The binder covers a mostly helical surface of the flagellar biosynthesis regulator FlaF, where nonpolar side chains lie among charged ones and loops border the site. It is an antibody Fv, with a heavy chain (HC) and a light chain (LC).

Target: MSEALLSAQASTPVQPGASAPRPAGVNAYARRRSAKQQEAEVFARATRSLREAMGTDPAPMAVARAVADNRRLWDAVNIAVMDPTNQLPRELRAQIASIARAVLRECGEEKPDLSFIADMNEQVAGGLWS

Starting design: VH: QVQLQQSGAELVRPGTSVKISCKASGYTKRHPLMGWVKQRPGHGLEWIGDIYVEIQLTNYNEKFKGKATLTADTSSSTAYMQLSSLTSEDSAVYFCATRDGYFWYWGQGTTLTVSS VL: DIQMTQSSSSFSVSLGDRTTITCKASEDISNNLAWFQQKPGNAPRLLISGAKYRFTGVPSRFSGSGSGKDYTLSITSLQTEDVATYYCQQRHSRKKTFGGGTKLEIK

This is the structural model for those sequences.
């Protein structure tokens, strides 16, 4: 889940493989928390983008940008849960796929329901899996 | 404009179940959220849970898991809350409330009295 | 779950005065906050959505402000019909929660 989501959000150049010469002090626990923290941050940014577009005086193109960001995010979510190597429980994967389909359909509408998309981001970020 | 009409007051015995309905009209969005709220005298508003009607996705307050069951019938635009194993602590006014876009609309409330 | 705290359970306020009601979230809710007014025997009524956006028909003497974890409902020039209990609700998480309520009373 986390790697697929981060890949969907990453438009940066390909990183060199994890560098063997790392600064002293990097530890395994920090790395695991960083990955989960990065996943939460991706959903938070996408949700913030939607909330700003729902304001009374959004920046030009704010809705289009928010929709594009969330389409990218939910495309990645859908791919991740459809991957046969995904370790989430089968029923949970089906539920997330159903949510992803509804969100992606909404992203394709001329006047998308931004509140619904933001709510679905919260379902994933709020621990739908726990 | 969204309007919600709840079923009438209920007087029931302990240990039984009750099903409260909430009929909606006037939605402008494809994915309305229907929530349920409990209010006892001297207590504030307590969120029970909600349902995204179109996709049948439910969320429950942990306190109400096993007590409340939320369902919806999209063909009749009606949401339901069943309360089971009723006790006097379940005596309250129960509201349905829905979000359509940015705005919340409330039903009129359903008074439940659980009395031996 | 995100806890919502309204620090005062009641205020006594004179007619015509300004008053403020506060609401604090246990974590940043990014302005995903609503204010409701409830009079005895009635359903709650939406006043403010998105922390600061007044619902249609709500008098301009009601205003909302705040960000992050800290939010405020302000009522200027208090009227008799404003005597009610006021609730905040966060809609940031899927488990939407209410504050405990603040009852306004007339001195």
């Amino acid at each position: 889940m986390s790697e697929a989501l981060l890949s969907a959000q990453a438009s940066t150049p390909v990183q060199p493989g994890a560098s063997a010469p790392r600064p002293a002090g990097v530890n395994a626990y920090a790395r695991r928390r960083s990955a989960k923290q990065q996943e939460a941050e991706v959903f938070a940014r996408a949700t913030r983008s939607l909330r700003e577009a729902m304001g009374t005086d959004p920046a030009p193109m704010a809705v289009a940008r928010a929709v594009a960001d969330n389409r990218r995010l939910w495309d990645a979510v859908n791919i991740a849960v459809m991957d046969p190597t995904n370790q989430l429980p089968r029923e949970l994967r089906a539920q997330i796929a159903s949510i992803a389909r509804a969100v992606l359909r909404e992203c394709g509408e001329e006047k998308p329901d931004l509140s619904f998309i933001a709510d679905m981001n919260e379902q994933v970020a709020g621990g739908l899996w726990s | 404009q969204v309007q919600l009409q709840q079923s009438g007051a209920e007087l029931v015995r302990p240990g039984t179940s009750v099903k409260i309905s909430c009929k909606a009209s006037g939605y402008t969005k494809r994915h309305p959220l229907m929530g349920w709220v409990k209010q006892r005298p001297g207590h504030g508003l307590e969120w029970i849970g909600d349902i995204y009607v179109e996709i049948q996705l439910t969320n429950y307050n942990e306190k109400f898991k096993g007590k409340a069951t939320l369902t919806a019938d999209t063909s009749s635009s009606t949401a339901y809350m069943q309360l089971s194993s009723l006790t006097s602590e379940d005596s309250a006014v129960y509201f349905c409330a829905t979000r359509d876009g940015y705005f919340w609309y409330w039903g009129q409330g359903t008074t439940l009295t659980v009395s031996s | 779950d995100i806890q919502m705290t309204q620090s005062s359970s009641s205020f006594s306020v004179s007619l015509g005065d300004r008053t403020t009601i506060t609401c604090k979230a246990s974590e940043d809710i990014s302005n995903n906050l609503a204010w409701f007014q409830q009079k005895p025997g009635n359903a709650p009524r939406l006043l403010i959505s998105g922390a600061k956006y007044r619902f249609t028909g709500v008098p301009s003497r009601f205003s909302g402000s705040g960000s992050g974890k800290d939010y405020t409902l302000s009522i200027t020039s208090l009227q008799t019909e404003d005597v009610a209990t006021y609730y905040c609700q966060q809609r940031h998480s899927r488990k939407k929660t209410f504050g405990g309520g603040t009852k306004l009373e007339i001195k």

Numbering runs sequentially along each chain rather than by an antibody scheme. Binder residues carry HC or LC, and all others belong to FlaF. Every structure and binding outcome here is computed, and none has been measured.

What does HC L33->A/HC Y52->H/HC I55->M do to the starting design?

Result: The variant is predicted to impair binding severely. HC Y52 had rested against F116, D119 and M120 and hydrogen-bonded to D119, while HC I55 touched F116 and HC L33 grazed D119. The variant cannot be placed reliably, so its contacts are unknown. Disturbing the cover over F116 may be costly, but no single substitution can be blamed.

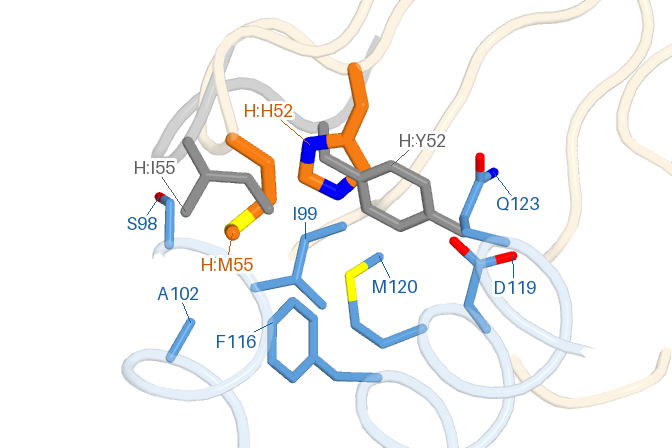
HC Y52->H/HC I55->M near F116, D119 and M120, with old side chains gray, new ones orange and target residues blue. Each close-up shows one of several predicted models, with close polar atoms joined by dashes; only those that persist from model to model count as bonds in the text.

How does HC D100->R, a charge reversal in CDR-H3, fare?

Result: It is predicted to impair binding. Neither side chain holds a steady contact with FlaF. Elsewhere, HC H31 gains E106 and HC E54 pairs with R105, while HC K29 loses D113. These changes do not clearly explain the outcome.

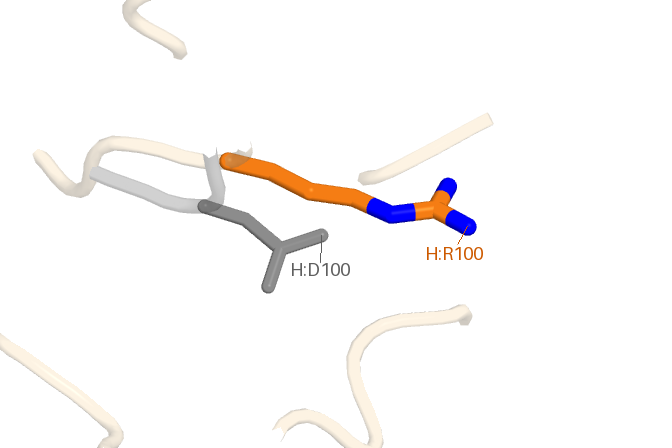
HC D100->R, with no target residue near enough to draw.

What about an aromatic ring in CDR-H2, with HC L57->F?

Result: The model predicts impaired binding. Leucine lies against I99, M120 and Q123; phenylalanine keeps I99 and Q123 but trades M120 for Q95. The ring may be too bulky to settle against the methionine.

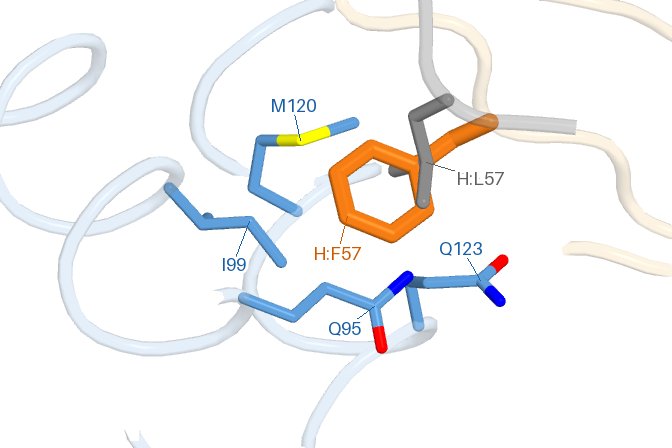
HC L57->F among Q95, I99, M120 and Q123.

What follows from removing a ring in CDR-H3, with HC Y102->N?

Result: Predicted binding is essentially unchanged. Tyrosine touches M54 and hydrogen-bonds to its backbone, whereas asparagine bonds to S115. One polar contact seems to compensate for the other, and the tyrosine stays.

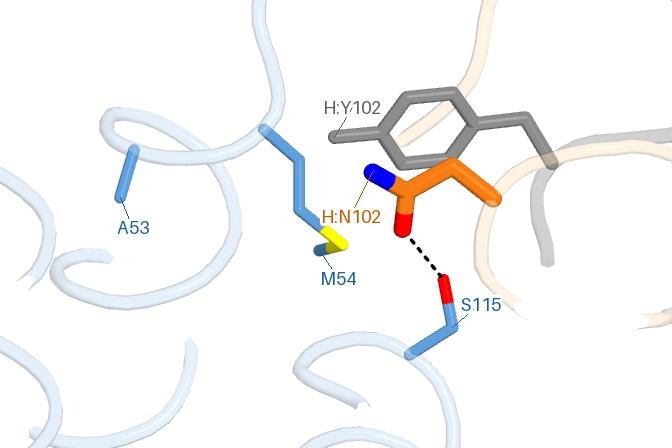
HC Y102->N near A53, M54 and S115.

How does the pair HC N59->K/LC R94->Q perform?

Result: Together they are predicted to impair binding. HC K59 leans on Q123, which the asparagine only brushed. In CDR-L3, LC Q94 keeps the arginine's contact with Q123 and adds a bond to its backbone. HC E54 gains a salt bridge to R105, and HC K29 loses D113. Extra contact at Q123 is apparently not enough, and the cause remains unclear.

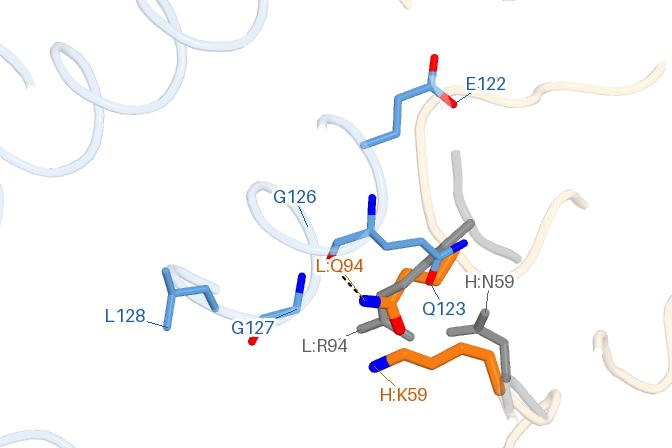
HC N59->K/LC R94->Q near E122, Q123 and G126.

What happens with HC Y52->N/LC N32->Q?

Result: Predicted binding is heavily impaired. LC Q32 preserves the hydrogen bond to R51, but HC N52 meets Q123 instead of the tyrosine's partners F116, D119 and M120. The binder shifts: HC P32 and HC L33 take over that patch, and HC R30 loses its salt bridges to E106 and E109. Tyrosine offers both a broad nonpolar face and a hydroxyl, so its loss is a plausible cause, though it is not tested alone. The starting sequence is still the working design.

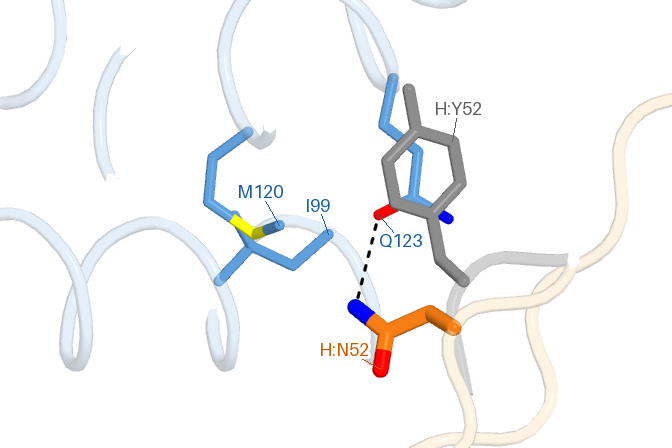
HC Y52->N near I99, M120 and Q123, with the old binder laid onto the new pose.

What comes of changing both CDR1 loops, with HC R30->S/HC H31->Y/LC S30->I?

Result: This variant is predicted to improve binding, and becomes the working design. HC S30 gives up the arginine's salt bridges to E106 and E109 and its bond to the K111 backbone, and only skims R105. HC Y31 extends the histidine's contact with F116 to A102 and R105. LC I30 reaches E52, where serine had no lasting contact.

The binder also repositions. HC K29 leaves D113 for the K111 backbone, HC R99 pairs with D113, and HC I55 reaches M120, while HC G101 loses its bond to S115. Broader packing may outweigh the lost salt bridges, but the three substitutions share the credit.

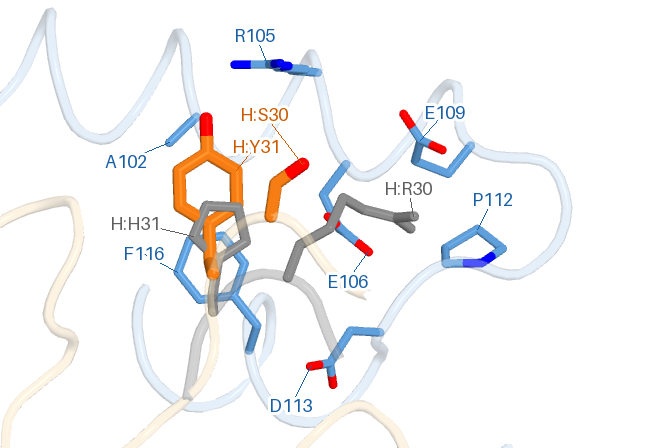
HC R30->S/HC H31->Y near A102, R105, E106, E109 and F116.

How does HC D100->R behave on this background?

Result: It is predicted to impair binding sharply. Again neither side chain engages FlaF steadily, yet the binder moves, separating HC K29 from K111, HC I55 from F116 and LC N32 from M54. The effect is probably indirect, perhaps through the shape of CDR-H3.

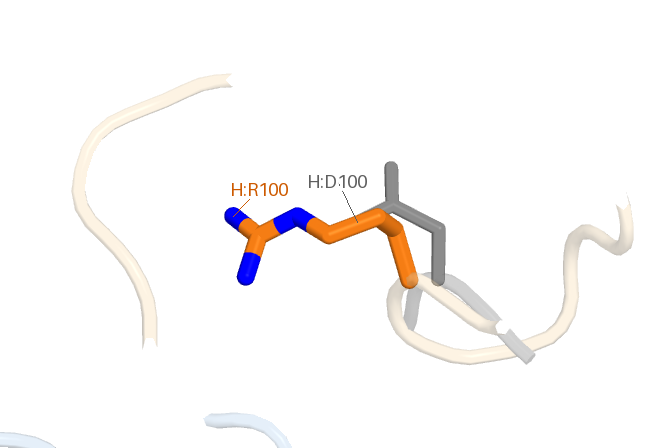
HC D100->R, with no target residue within drawing range.

And the triple substitution HC L57->Q/HC R99->S/LC N32->E?

Result: A large impairment of binding is predicted. In the working design, HC L57 touches M120 and Q123, HC R99 forms salt bridges with D113 and D119, and LC N32 lies against M54. No dependable binding pose emerges for the variant. Removing a positive charge and adding a negative one may suit this partly acidic surface poorly, as may a polar amide beside M120; the effects cannot be separated.

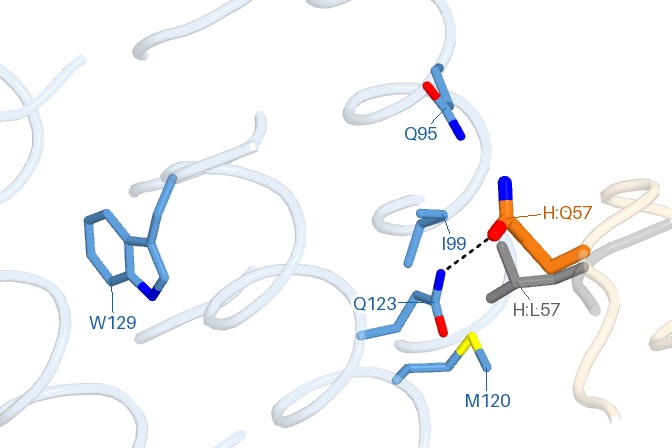
HC L57->Q near I99, M120 and Q123.

What does a shorter branched side chain do, in HC L57->V?

Result: On its own, it is predicted to improve binding, and it joins the working design. Valine holds M120 and Q123 and recovers I99, which leucine no longer reached. The HC T58 backbone now bonds to Q123, HC Y31 bonds to R105 and LC R94 meets E122, although HC I55 loses M120. Set beside the phenylalanine, this suggests that a compact nonpolar group lets the loop seat more closely.

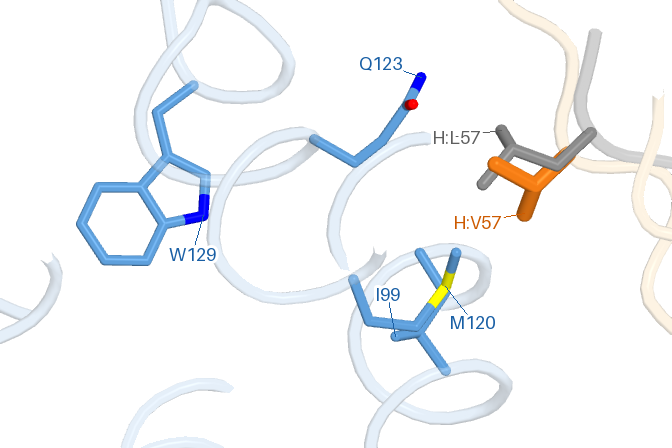
HC L57->V beside I99, M120, Q123 and W129.

How does the light chain pair LC N31->K/LC Y53->L fare?

Result: The prediction is improved binding, and both substitutions are carried forward. LC N31 had touched G55 and bonded to its backbone, but lysine finds no stable partner. In CDR-L2, LC Y53 grazed T56 and D57, and leucine grazes only T56. HC Y102 regains its bond to the M54 backbone. That may help, but the contacts leave the gain largely unexplained.

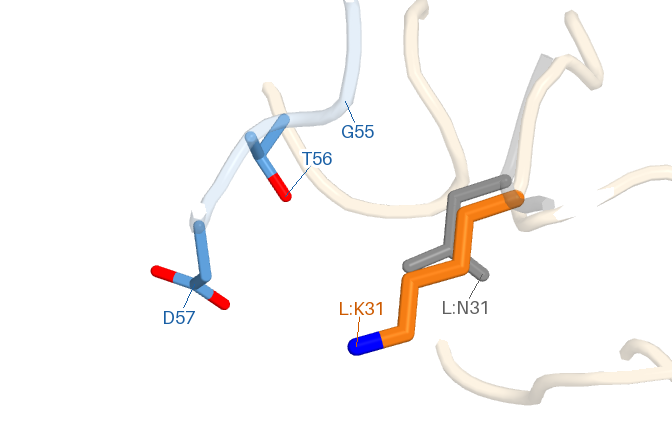
LC N31->K near G55, T56 and D57.

With those in place, what does HC D100->R do?

Result: It is predicted to impair binding greatly. Unlike the aspartate, arginine now reaches FlaF, forming a salt bridge with D113. However, HC Y31 loses E106, and HC T58 and LC R94 lose their hydrogen bonds to Q123. The new ion pair seems unable to offset a disturbance across the interface.

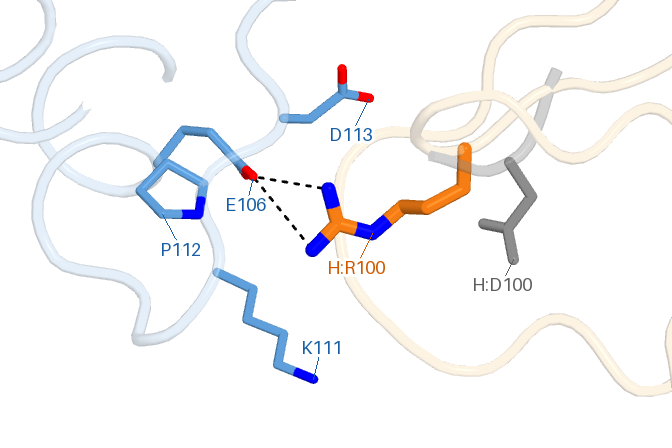
HC D100->R near E106, K111 and D113.

What if it is combined with a CDR-H1 substitution, as HC K29->G/HC D100->R?

Result: Here too, predicted binding is strongly impaired. Glycine loses the lysine's hydrogen bond to the K111 backbone, and HC R100, like the aspartate, has no lasting partner. Since the arginine alone is already very costly, the glycine's share is unknown.

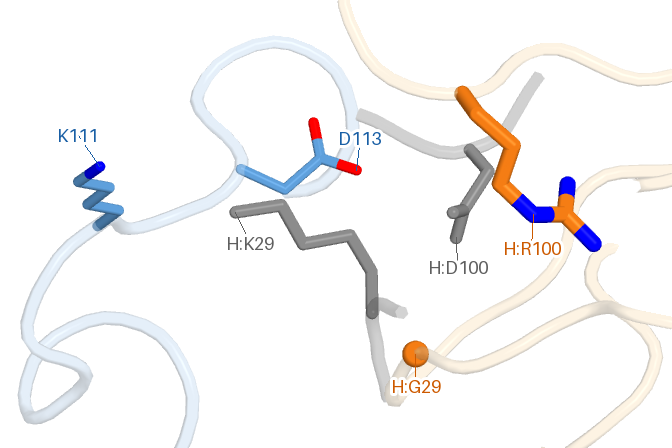
HC K29->G/HC D100->R near K111 and D113.

What is the effect of HC Y31->M/LC H92->W?

Result: The pair is predicted to impair binding substantially. HC M31 keeps F116 and bonds through its backbone to D113, but lacks the tyrosine's contacts with A102 and E106. LC W92 meets R51 just as histidine did. HC K29 also loses K111, HC T58 loses Q123, and LC R94 loses D119. A flexible methionine may replace the ring poorly, although the bulky tryptophan could contribute.

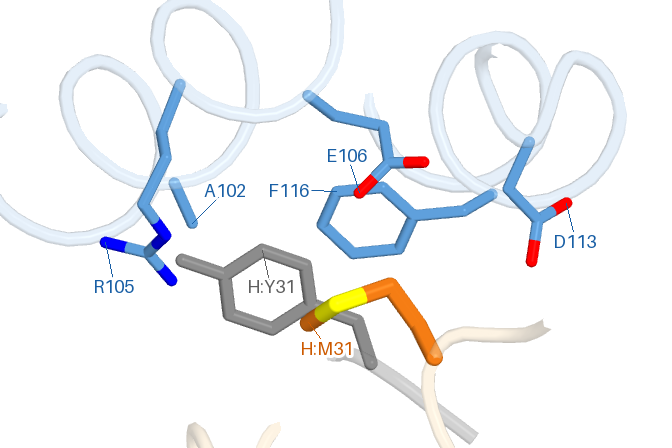
HC Y31->M near A102, E106, D113 and F116.

The best design overall therefore carries HC R30->S/HC H31->Y/HC L57->V/LC S30->I/LC N31->K/LC Y53->L. It is predicted to bind far better than the start, with a confidently modelled interface.

Final design: VH: QVQLQQSGAELVRPGTSVKISCKASGYTKSYPLMGWVKQRPGHGLEWIGDIYVEIQVTNYNEKFKGKATLTADTSSSTAYMQLSSLTSEDSAVYFCATRDGYFWYWGQGTTLTVSS VL: DIQMTQSSSSFSVSLGDRTTITCKASEDIIKNLAWFQQKPGNAPRLLISGAKLRFTGVPSRFSGSGSGKDYTLSITSLQTEDVATYYCQQRHSRKKTFGGGTKLEIK

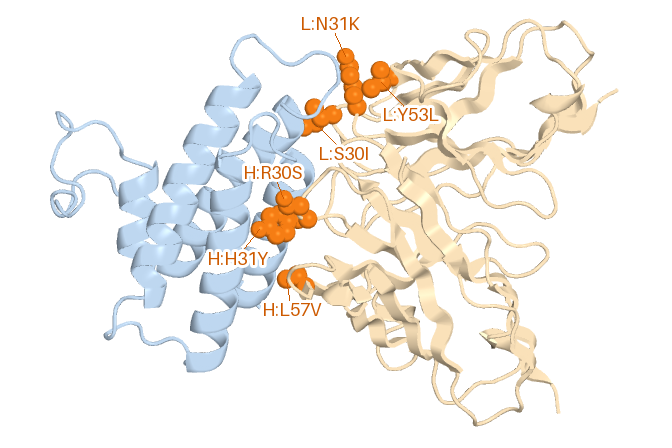
The whole final complex, with FlaF pale blue, the binder pale orange and side chains that differ from the start as orange spheres.

So what does FlaF want from a binder? The predictions favor covering the helical patch of I99, A102, F116 and M120 with tyrosines at HC 31 and HC 52, isoleucine at HC 55 and a compact nonpolar side chain at HC 57. Around it, the favored design sets positive charges against acids: HC R99 with D113, LC K96 with D119 and LC K52 with D57. HC K29 bonds to the K111 backbone, HC T58 and LC R94 hold Q123, LC H92 meets R51, and LC I30 covers E52. The bridges from HC R30 appear dispensable, and HC 102 tolerates asparagine.

The predictions argue against arginine at HC 100, even when it forms a salt bridge, and against phenylalanine at HC 57. Less certainly, because other substitutions came along, they discourage replacing HC Y31, HC Y52 or HC R99.